Substitutions in a minibinder against a Rhodococcus restriction endonuclease

The target was a restriction endonuclease from Rhodococcus: MEYITTPEAAERNAAARMRELGYADARVTGRGADGGVDVVSDRAVAQVKQESYQTGRPALQRLYGARGEDRSRDLLFFSAAGYSRQAVAYAGTVGIALFTYDVLGRIAAANPVGVWSRS

The starting binder was: NEELHKFLEDIEEIAEKLLEEYGDKVSKSFLFEKRNEAVKKVIEAASEGSDKEMKQAVKNFEKNAKSFLERQ

Computed backbone of the complex, before any changes:
């Protein structure tokens, strides 16, 4: 079992969870294969943050911009410390699925888009 | 190591309960910083084979986090 104590472990965990969500080809990029995202698949792109403070709106805006021209891809974000109210509001406006994760690699949906992505 | 997994679960459960109990009244970044410190101490104690030190690290986290949050 890999405990999520480094940014690299967090990226691998997010890719594994995305494969379980139905993005079977999800893989870690480390650099922007699709404009600087951490995890990519044909149908989705994701960013991953392992910080002690809440993820704010600017980080979500960067993910939205990093998706690039292919607007058909789903947007997911994984944050260790959760999200500010402004981040949650922005994600709802643009359709980003928000998740939190813990040191054991378990995820929880942090907004309705995230809840729907699990169904 | 099953004991390592159990103590890490304990840390996450404590942090979750404190977030629920104190809600918007607290410095969440402080709580998460203390959680991360506790995780590192538990992993270090596990590498040394000391269940006693793992248990103490969990106790210290809960005590210190509660004390801080109560002063908010």
């Amino acid at each position: 079992m890999e405990y999520i104590t480094t940014p690299e472990a967090a990226e691998r965990n997010a890719a594994a969870r995305m494969r379980e969500l139905g993005y079977a080809d999800a893989r870690v990029t480390g650099r922007g294969a699709d404009g600087g995202v951490d995890v990519v698949s044909d149908r989705a792109v994701a960013q991953v943050k392992q910080e002690s403070y809440q993820t704010g709106r600017p980080a979500l805006q960067r993910l939205y911009g990093a998706r690039g021209e292919d607007r058909s891809r789903d947007l997911l974000f994984f944050s260790a410390a959760g999200y500010s109210r402004q981040a949650v509001a922005y994600a709802g406006t643009v359709g980003i699925a928000l998740f939190t994760y813990d040191v054991l690699g378990r995820i929880a949906a942090a907004n309705p888009v995230g809840v729907w992505s699990r169904s | 190591n099953e004991e390592l997994h159990k103590f890490l679960e304990d840390i996450e459960e404590i942090a979750e309960k404190l977030l629920e109990e104190y809600g918007d009244k607290v410095s969440k970044s402080f709580l998460f910083e203390k959680r991360n410190e506790a995780v590192k101490k538990v992993i270090e104690a596990a590498s040394e084979g000391s269940d006693k030190e793992m248990k103490q690290a969990v106790k210290n986290f809960e005590k210190n986090a509660k004390s801080f949050l109560e002063r908010q």

All structures and binding outcomes here are computer predictions, not measurements.

1. Phe32→Lys/Glu70→Lys, in the binder's second and third helices, was disfavored by the calculation relative to the starting sequence, which remained the working design. Neither binder could be placed reliably on the target, so no contact explained the result, and neither substitution could be blamed alone.

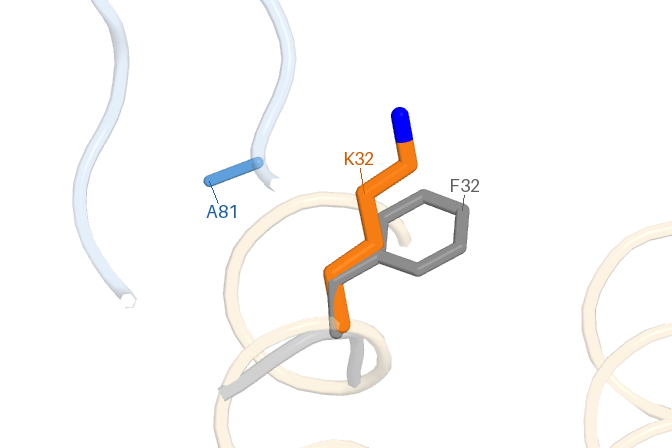
Phe32→Lys near target Ala81, with the old binder laid onto the new pose; in close-ups the old side chain is gray, the new one orange and target residues blue. These views use one predicted model apiece and draw its polar contacts as dashes; a bond that most other predictions lack is treated as absent in the text.

2. Leu4→Ile/His5→Val was predicted to bind more weakly than the working design, and its position on the target was also uncertain. Both new side chains branch at the beta carbon, which tends to destabilize helices and may have strained the start of helix 1.

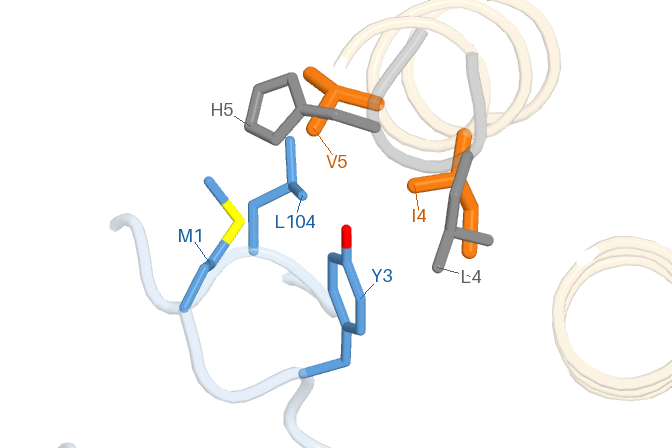
Leu4→Ile/His5→Val with target Met1, Tyr3 and Leu104.

3. Glu9→Phe, in helix 1, left predicted binding about the same. The new ring lay against target Leu104, whereas the glutamate had no dependable placement. This hydrophobic pairing was chemically reasonable, but it brought no clear gain and was not kept.

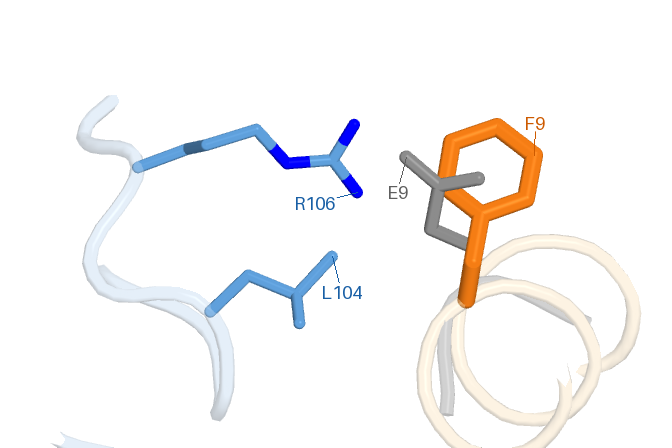
Glu9→Phe with target Leu104 and Arg106.

4. The calculation disfavored Arg35→Phe, which exchanged a positive charge in helix 2 for an aromatic ring. With the binding arrangement unresolved both before and after, the contacts offered no reason.

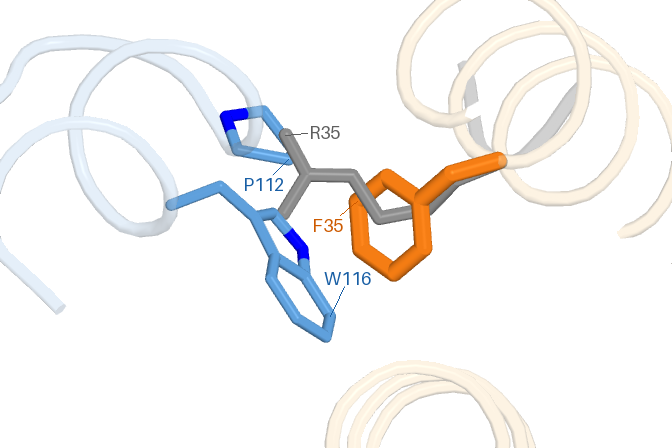
Arg35→Phe with target Pro112 and Trp116, the old binder superimposed on the new pose.

5. Asn1→Asp, in the loop at the binder's N-terminus, made little difference to the prediction. Asn1 had no assignable partner, and the aspartate only grazed target Tyr3, probably too lightly to matter. The working design was unchanged.

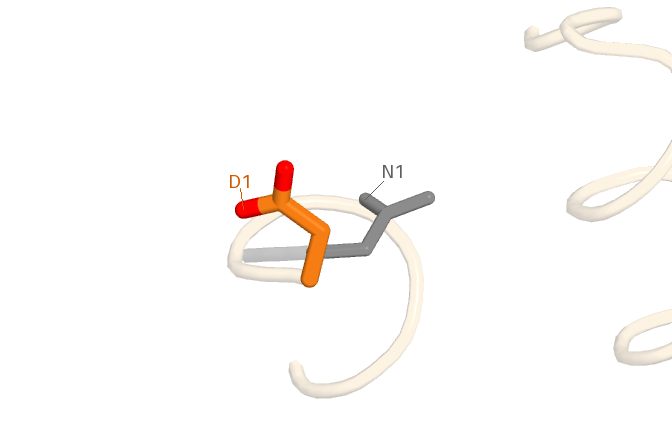
Asn1→Asp, with no target residue close enough to be drawn.

6. With Phe32→Glu, binding was predicted to weaken. An acid replaced a large hydrophobic side chain in helix 2, but neither version settled convincingly on the target, so no particular lost contact could be identified.

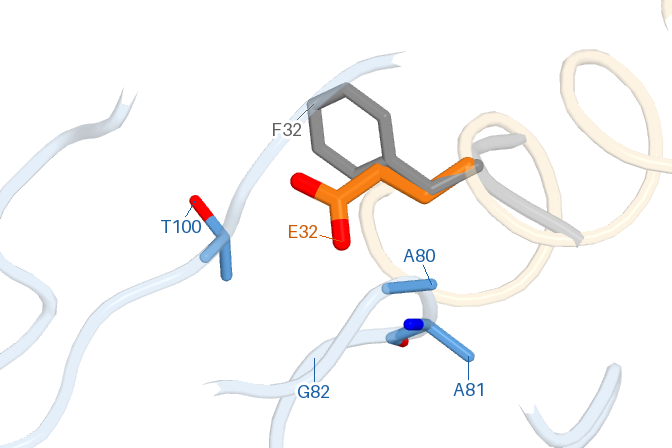
Phe32→Glu with target Ala80, Ala81, Gly82 and Thr100, the old binder overlaid on the new pose.

7. Glu12→Trp/Phe32→Ala was disfavored by the calculation. It added a bulky ring to helix 1 and removed one from helix 2, and the complex stayed poorly defined. Every mutant lacking Phe32 had so far fared worse, though here the tryptophan could also have been responsible.

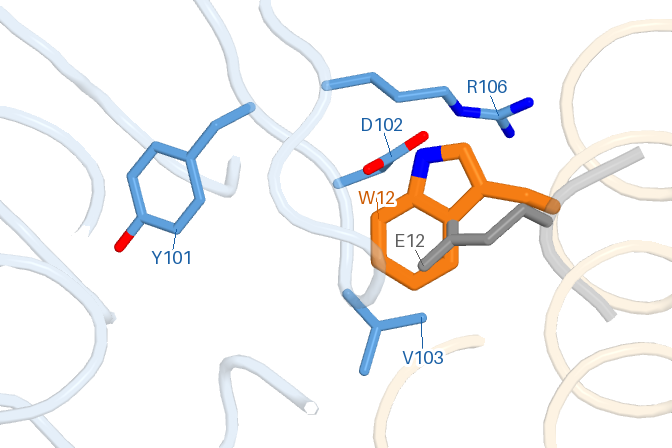
Glu12→Trp with target Tyr101, Asp102, Val103 and Arg106.

8. Ser29→Thr, in helix 2, was neither favored nor disfavored. The serine's contacts had been uncertain, while the threonine rested against target Ser52 and Tyr53. Adding a methyl group was apparently too modest a change to help, and it was not retained.

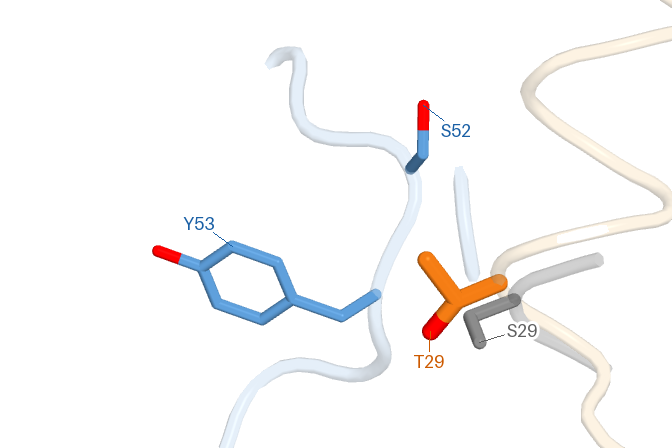
Ser29→Thr with target Ser52 and Tyr53.

9. Val39→Met was predicted to bind more weakly. A long, flexible side chain may have fitted this helix 2 position less well than compact valine, but neither model gave trustworthy contacts to support that inference.

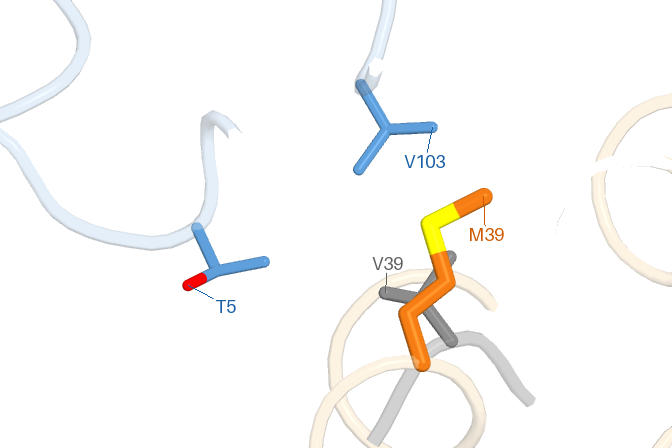
Val39→Met with target Thr5 and Val103.

10. Ser29→Glu/Glu33→Asp was favored by the calculation and became the working design. The previously uncertain binder now had a defined position, with Glu29 against target loop residues Ser52 and Tyr53, and Asp33 hydrogen-bonded to Ser52. Lengthening one side chain and shortening another a turn along helix 2 may have matched both to this polar loop. Neither substitution was tested alone, so the credit belonged to the pair.

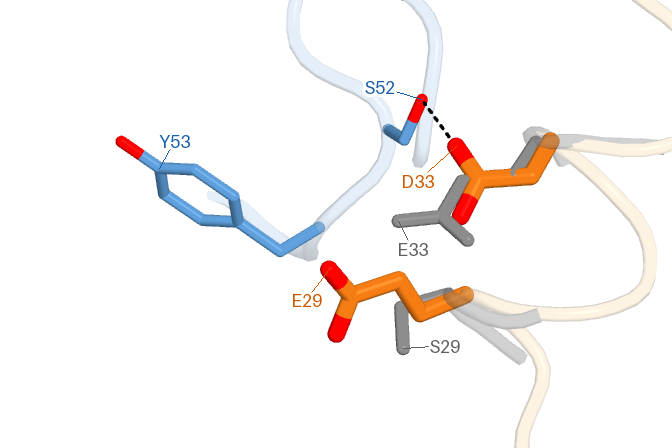
Ser29→Glu/Glu33→Asp with target Ser52 and Tyr53.

11. Lys28→Val, in helix 2, was predicted to bind more tightly than the new working design. Lysine had only brushed target Gln54, whereas valine packed against it. A short, rigid side chain may have offered this loop residue a steadier surface than a mobile, charged one. Val28 was carried forward.

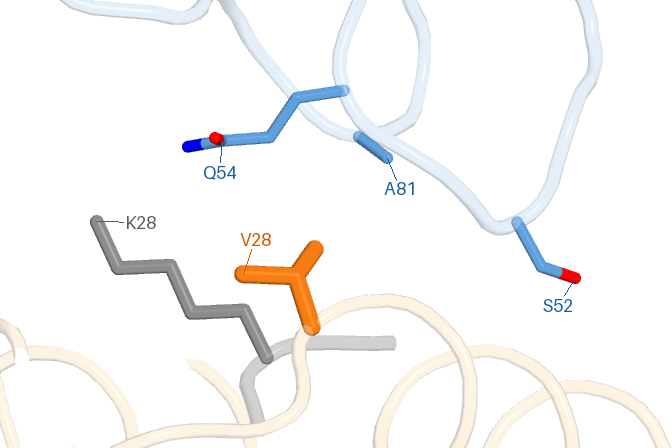
Lys28→Val with target Ser52, Gln54 and Ala81.

12. The calculation favored Ala15→Asn, and it joined the working design. Neither residue at this helix 1 position made a lasting contact with the target, so the interface contacts did not explain the gain.

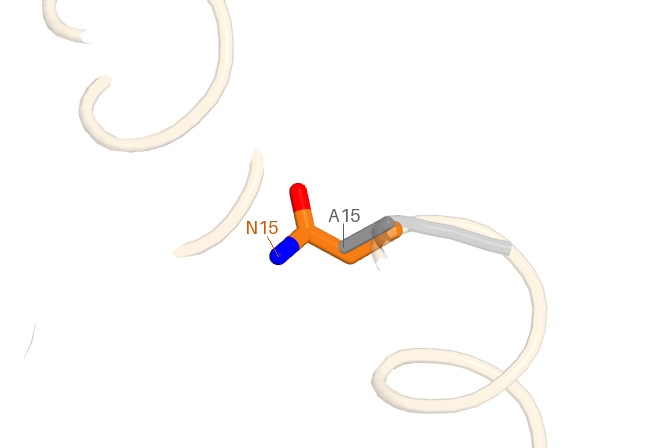
Ala15→Asn, with no target residue near enough to be shown.

13. Phe32→Gln/Ser47→Glu, both in helix 2, was predicted to bind more weakly. Like the phenylalanine, Gln32 lay against target Ser52 and Ala81, and it added a hydrogen bond to the backbone of target Ala80. Position 47 had no stable target contact in either form, while binder Leu8 lost its packing against target Leu104. This mutant alone could not show which substitution was costly.

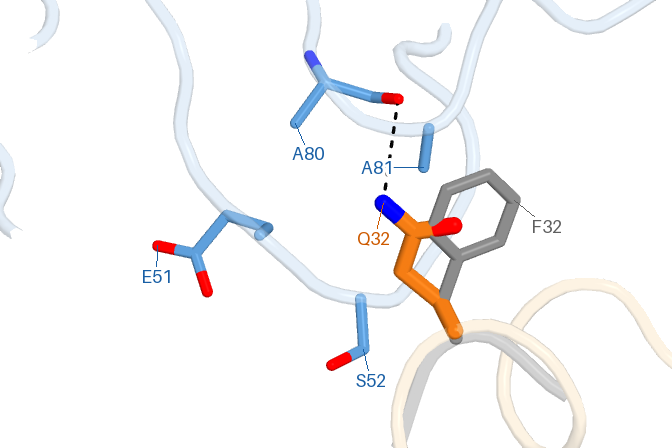
Phe32→Gln with target Glu51, Ser52, Ala80 and Ala81.

14. Phe32→Gln on its own was disfavored. Glutamine again kept the contacts with target Ser52 and Ala81 and bonded to the Ala80 backbone. The aromatic ring probably covered these small residues better, and an amide must give up bonds to water when it enters an interface. An added hydrogen bond was therefore no guarantee of tighter predicted binding.

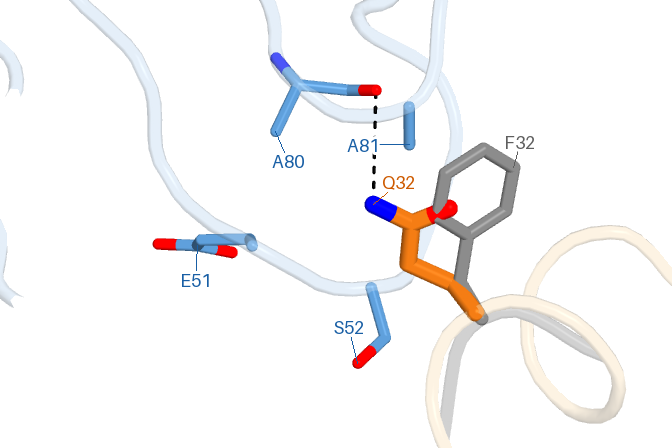
Phe32→Gln beside target Glu51, Ser52, Ala80 and Ala81.

15. Glu16→Lys/Lys17→Glu left predicted binding essentially unchanged and was not adopted. These helix 1 neighbors made no persistent contact with the target before or after, and the swap preserved net charge, which plausibly explained the neutral result.

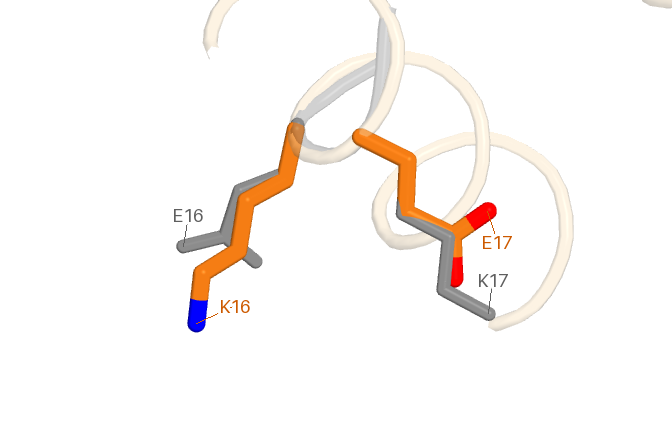
Glu16→Lys/Lys17→Glu, with no target residue within drawing range.

16. Glu12→Asn, in helix 1, was predicted to bind far more weakly. Glu12 had packed against target Asp102 and Val103 and hydrogen-bonded to the Val103 backbone, despite the nearby negative charge of Asp102. Asparagine removed that repulsion, stayed against Asp102 and formed a hydrogen bond to it, but lost both the packing and the bond to Val103. Binder Leu8 also lost contact with Val103. Reaching this target residue seemed to matter much more than separating the like charges.

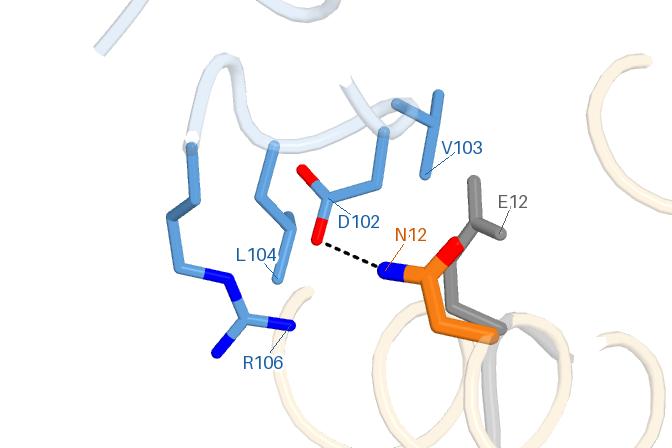
Glu12→Asn with target Asp102, Val103, Leu104 and Arg106.

17. Phe32→Glu, now made in the current working design, was strongly disfavored. The ring had sat against target Ser52 and Ala81, but the mutant could no longer be placed with confidence. Losing the ring and burying a charge, possibly near target Glu51, would account for a larger penalty than neutral glutamine incurred.

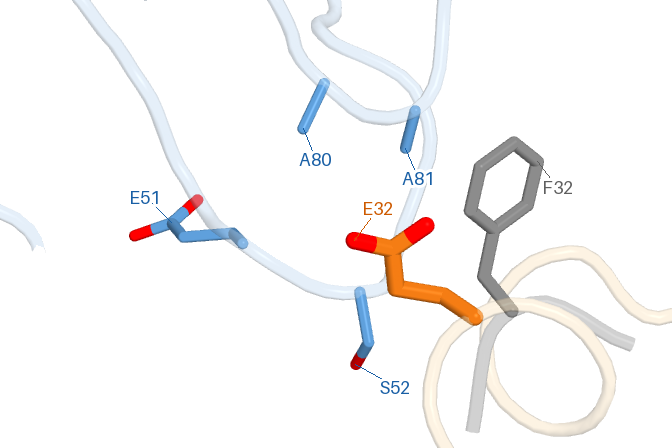
Phe32→Glu with target Glu51, Ser52, Ala80 and Ala81.

18. For Phe32→Gln/Glu48→Lys, the prediction was weaker binding. Gln32 once more took over the ring's contacts with target Ser52 and Ala81 and bonded to the Ala80 backbone. Position 48, further along helix 2, had no consistent target partner with either charge, and the lysine did not rescue the glutamine mutant.

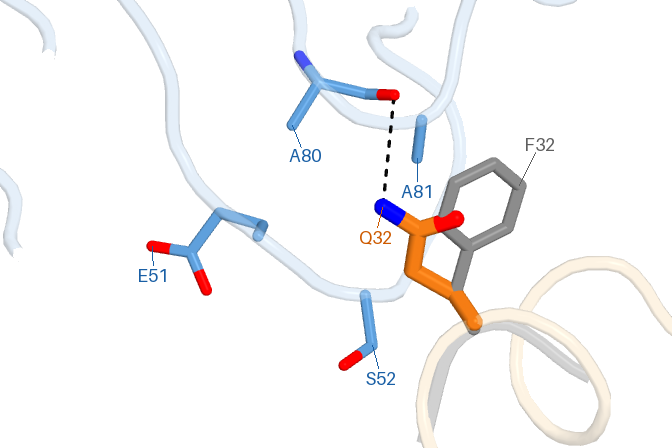
Phe32→Gln shown with target Glu51, Ser52, Ala80 and Ala81.

19. Val28→Phe was disfavored by the calculation. Valine had fitted against target Gln54, while the larger ring only skimmed Ser52 and Gln54. Together with the lysine result, this suggested that compact shape mattered more than hydrophobic bulk at this helix 2 position.

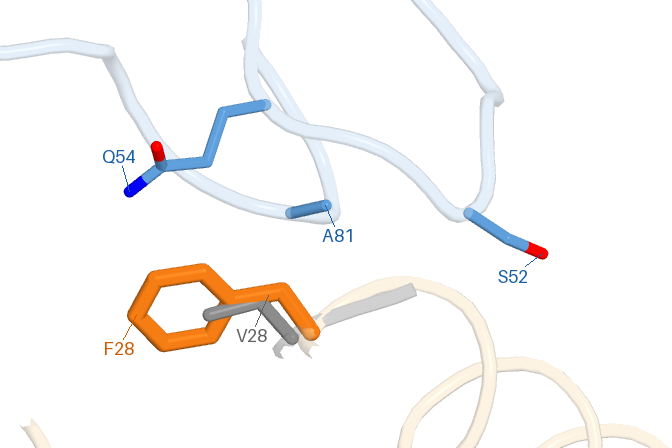
Val28→Phe with target Ser52, Gln54 and Ala81.

The best design overall was mutant 12, which carried Ala15→Asn/Lys28→Val/Ser29→Glu/Glu33→Asp. It had a confidently modelled interface and was predicted to bind far more tightly than the starting binder.

Its sequence was: NEELHKFLEDIEEINEKLLEEYGDKVSVEFLFDKRNEAVKKVIEAASEGSDKEMKQAVKNFEKNAKSFLERQ

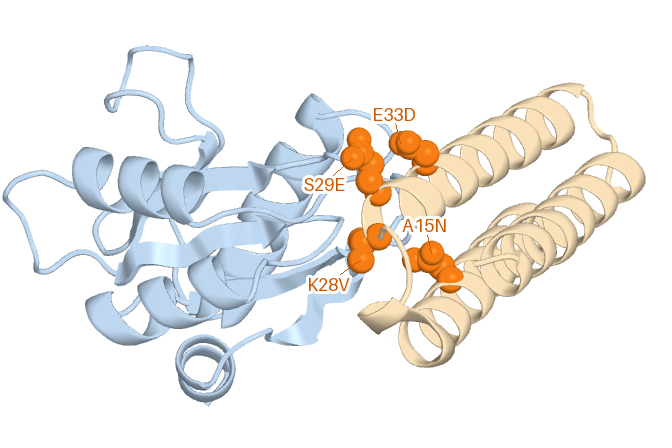
The whole final complex, with the target pale blue, the binder pale orange and the side chains that differ from the start as orange spheres.

The predictions favored a binder that engaged two patches of this target. The first was largely hydrophobic and was met mainly by helix 1. Binder Leu4 lay against target Tyr3, His5 against Met1 and Leu104, Leu8 against Tyr3, Val103 and Leu104, and Glu9 against Leu104, while Val39 reached Val103 from helix 2. Here the calculation preferred glutamate at binder position 12, apparently because it was long enough to hydrogen-bond to the target Val103 backbone.

The second patch, target loop residues Ser52 to Gln54 together with Ala81, was met by helix 2. The predictions favored a compact valine at binder position 28, an aromatic ring at 32, and the pair Glu29 and Asp33 for packing and hydrogen bonding around target Ser52. Binder Asn15 was also favored, for reasons the contacts did not reveal.

The changes to avoid, by these predictions, were above all a shortening of Glu12 to asparagine and an acid at position 32. Glutamine at 32 and a bulky ring at 28 were also disfavored, as were Arg35→Phe, Val39→Met and Leu4→Ile/His5→Val in the starting binder. At both 12 and 32, the calculation preferred the existing contacts to a substitution that offered a new hydrogen bond.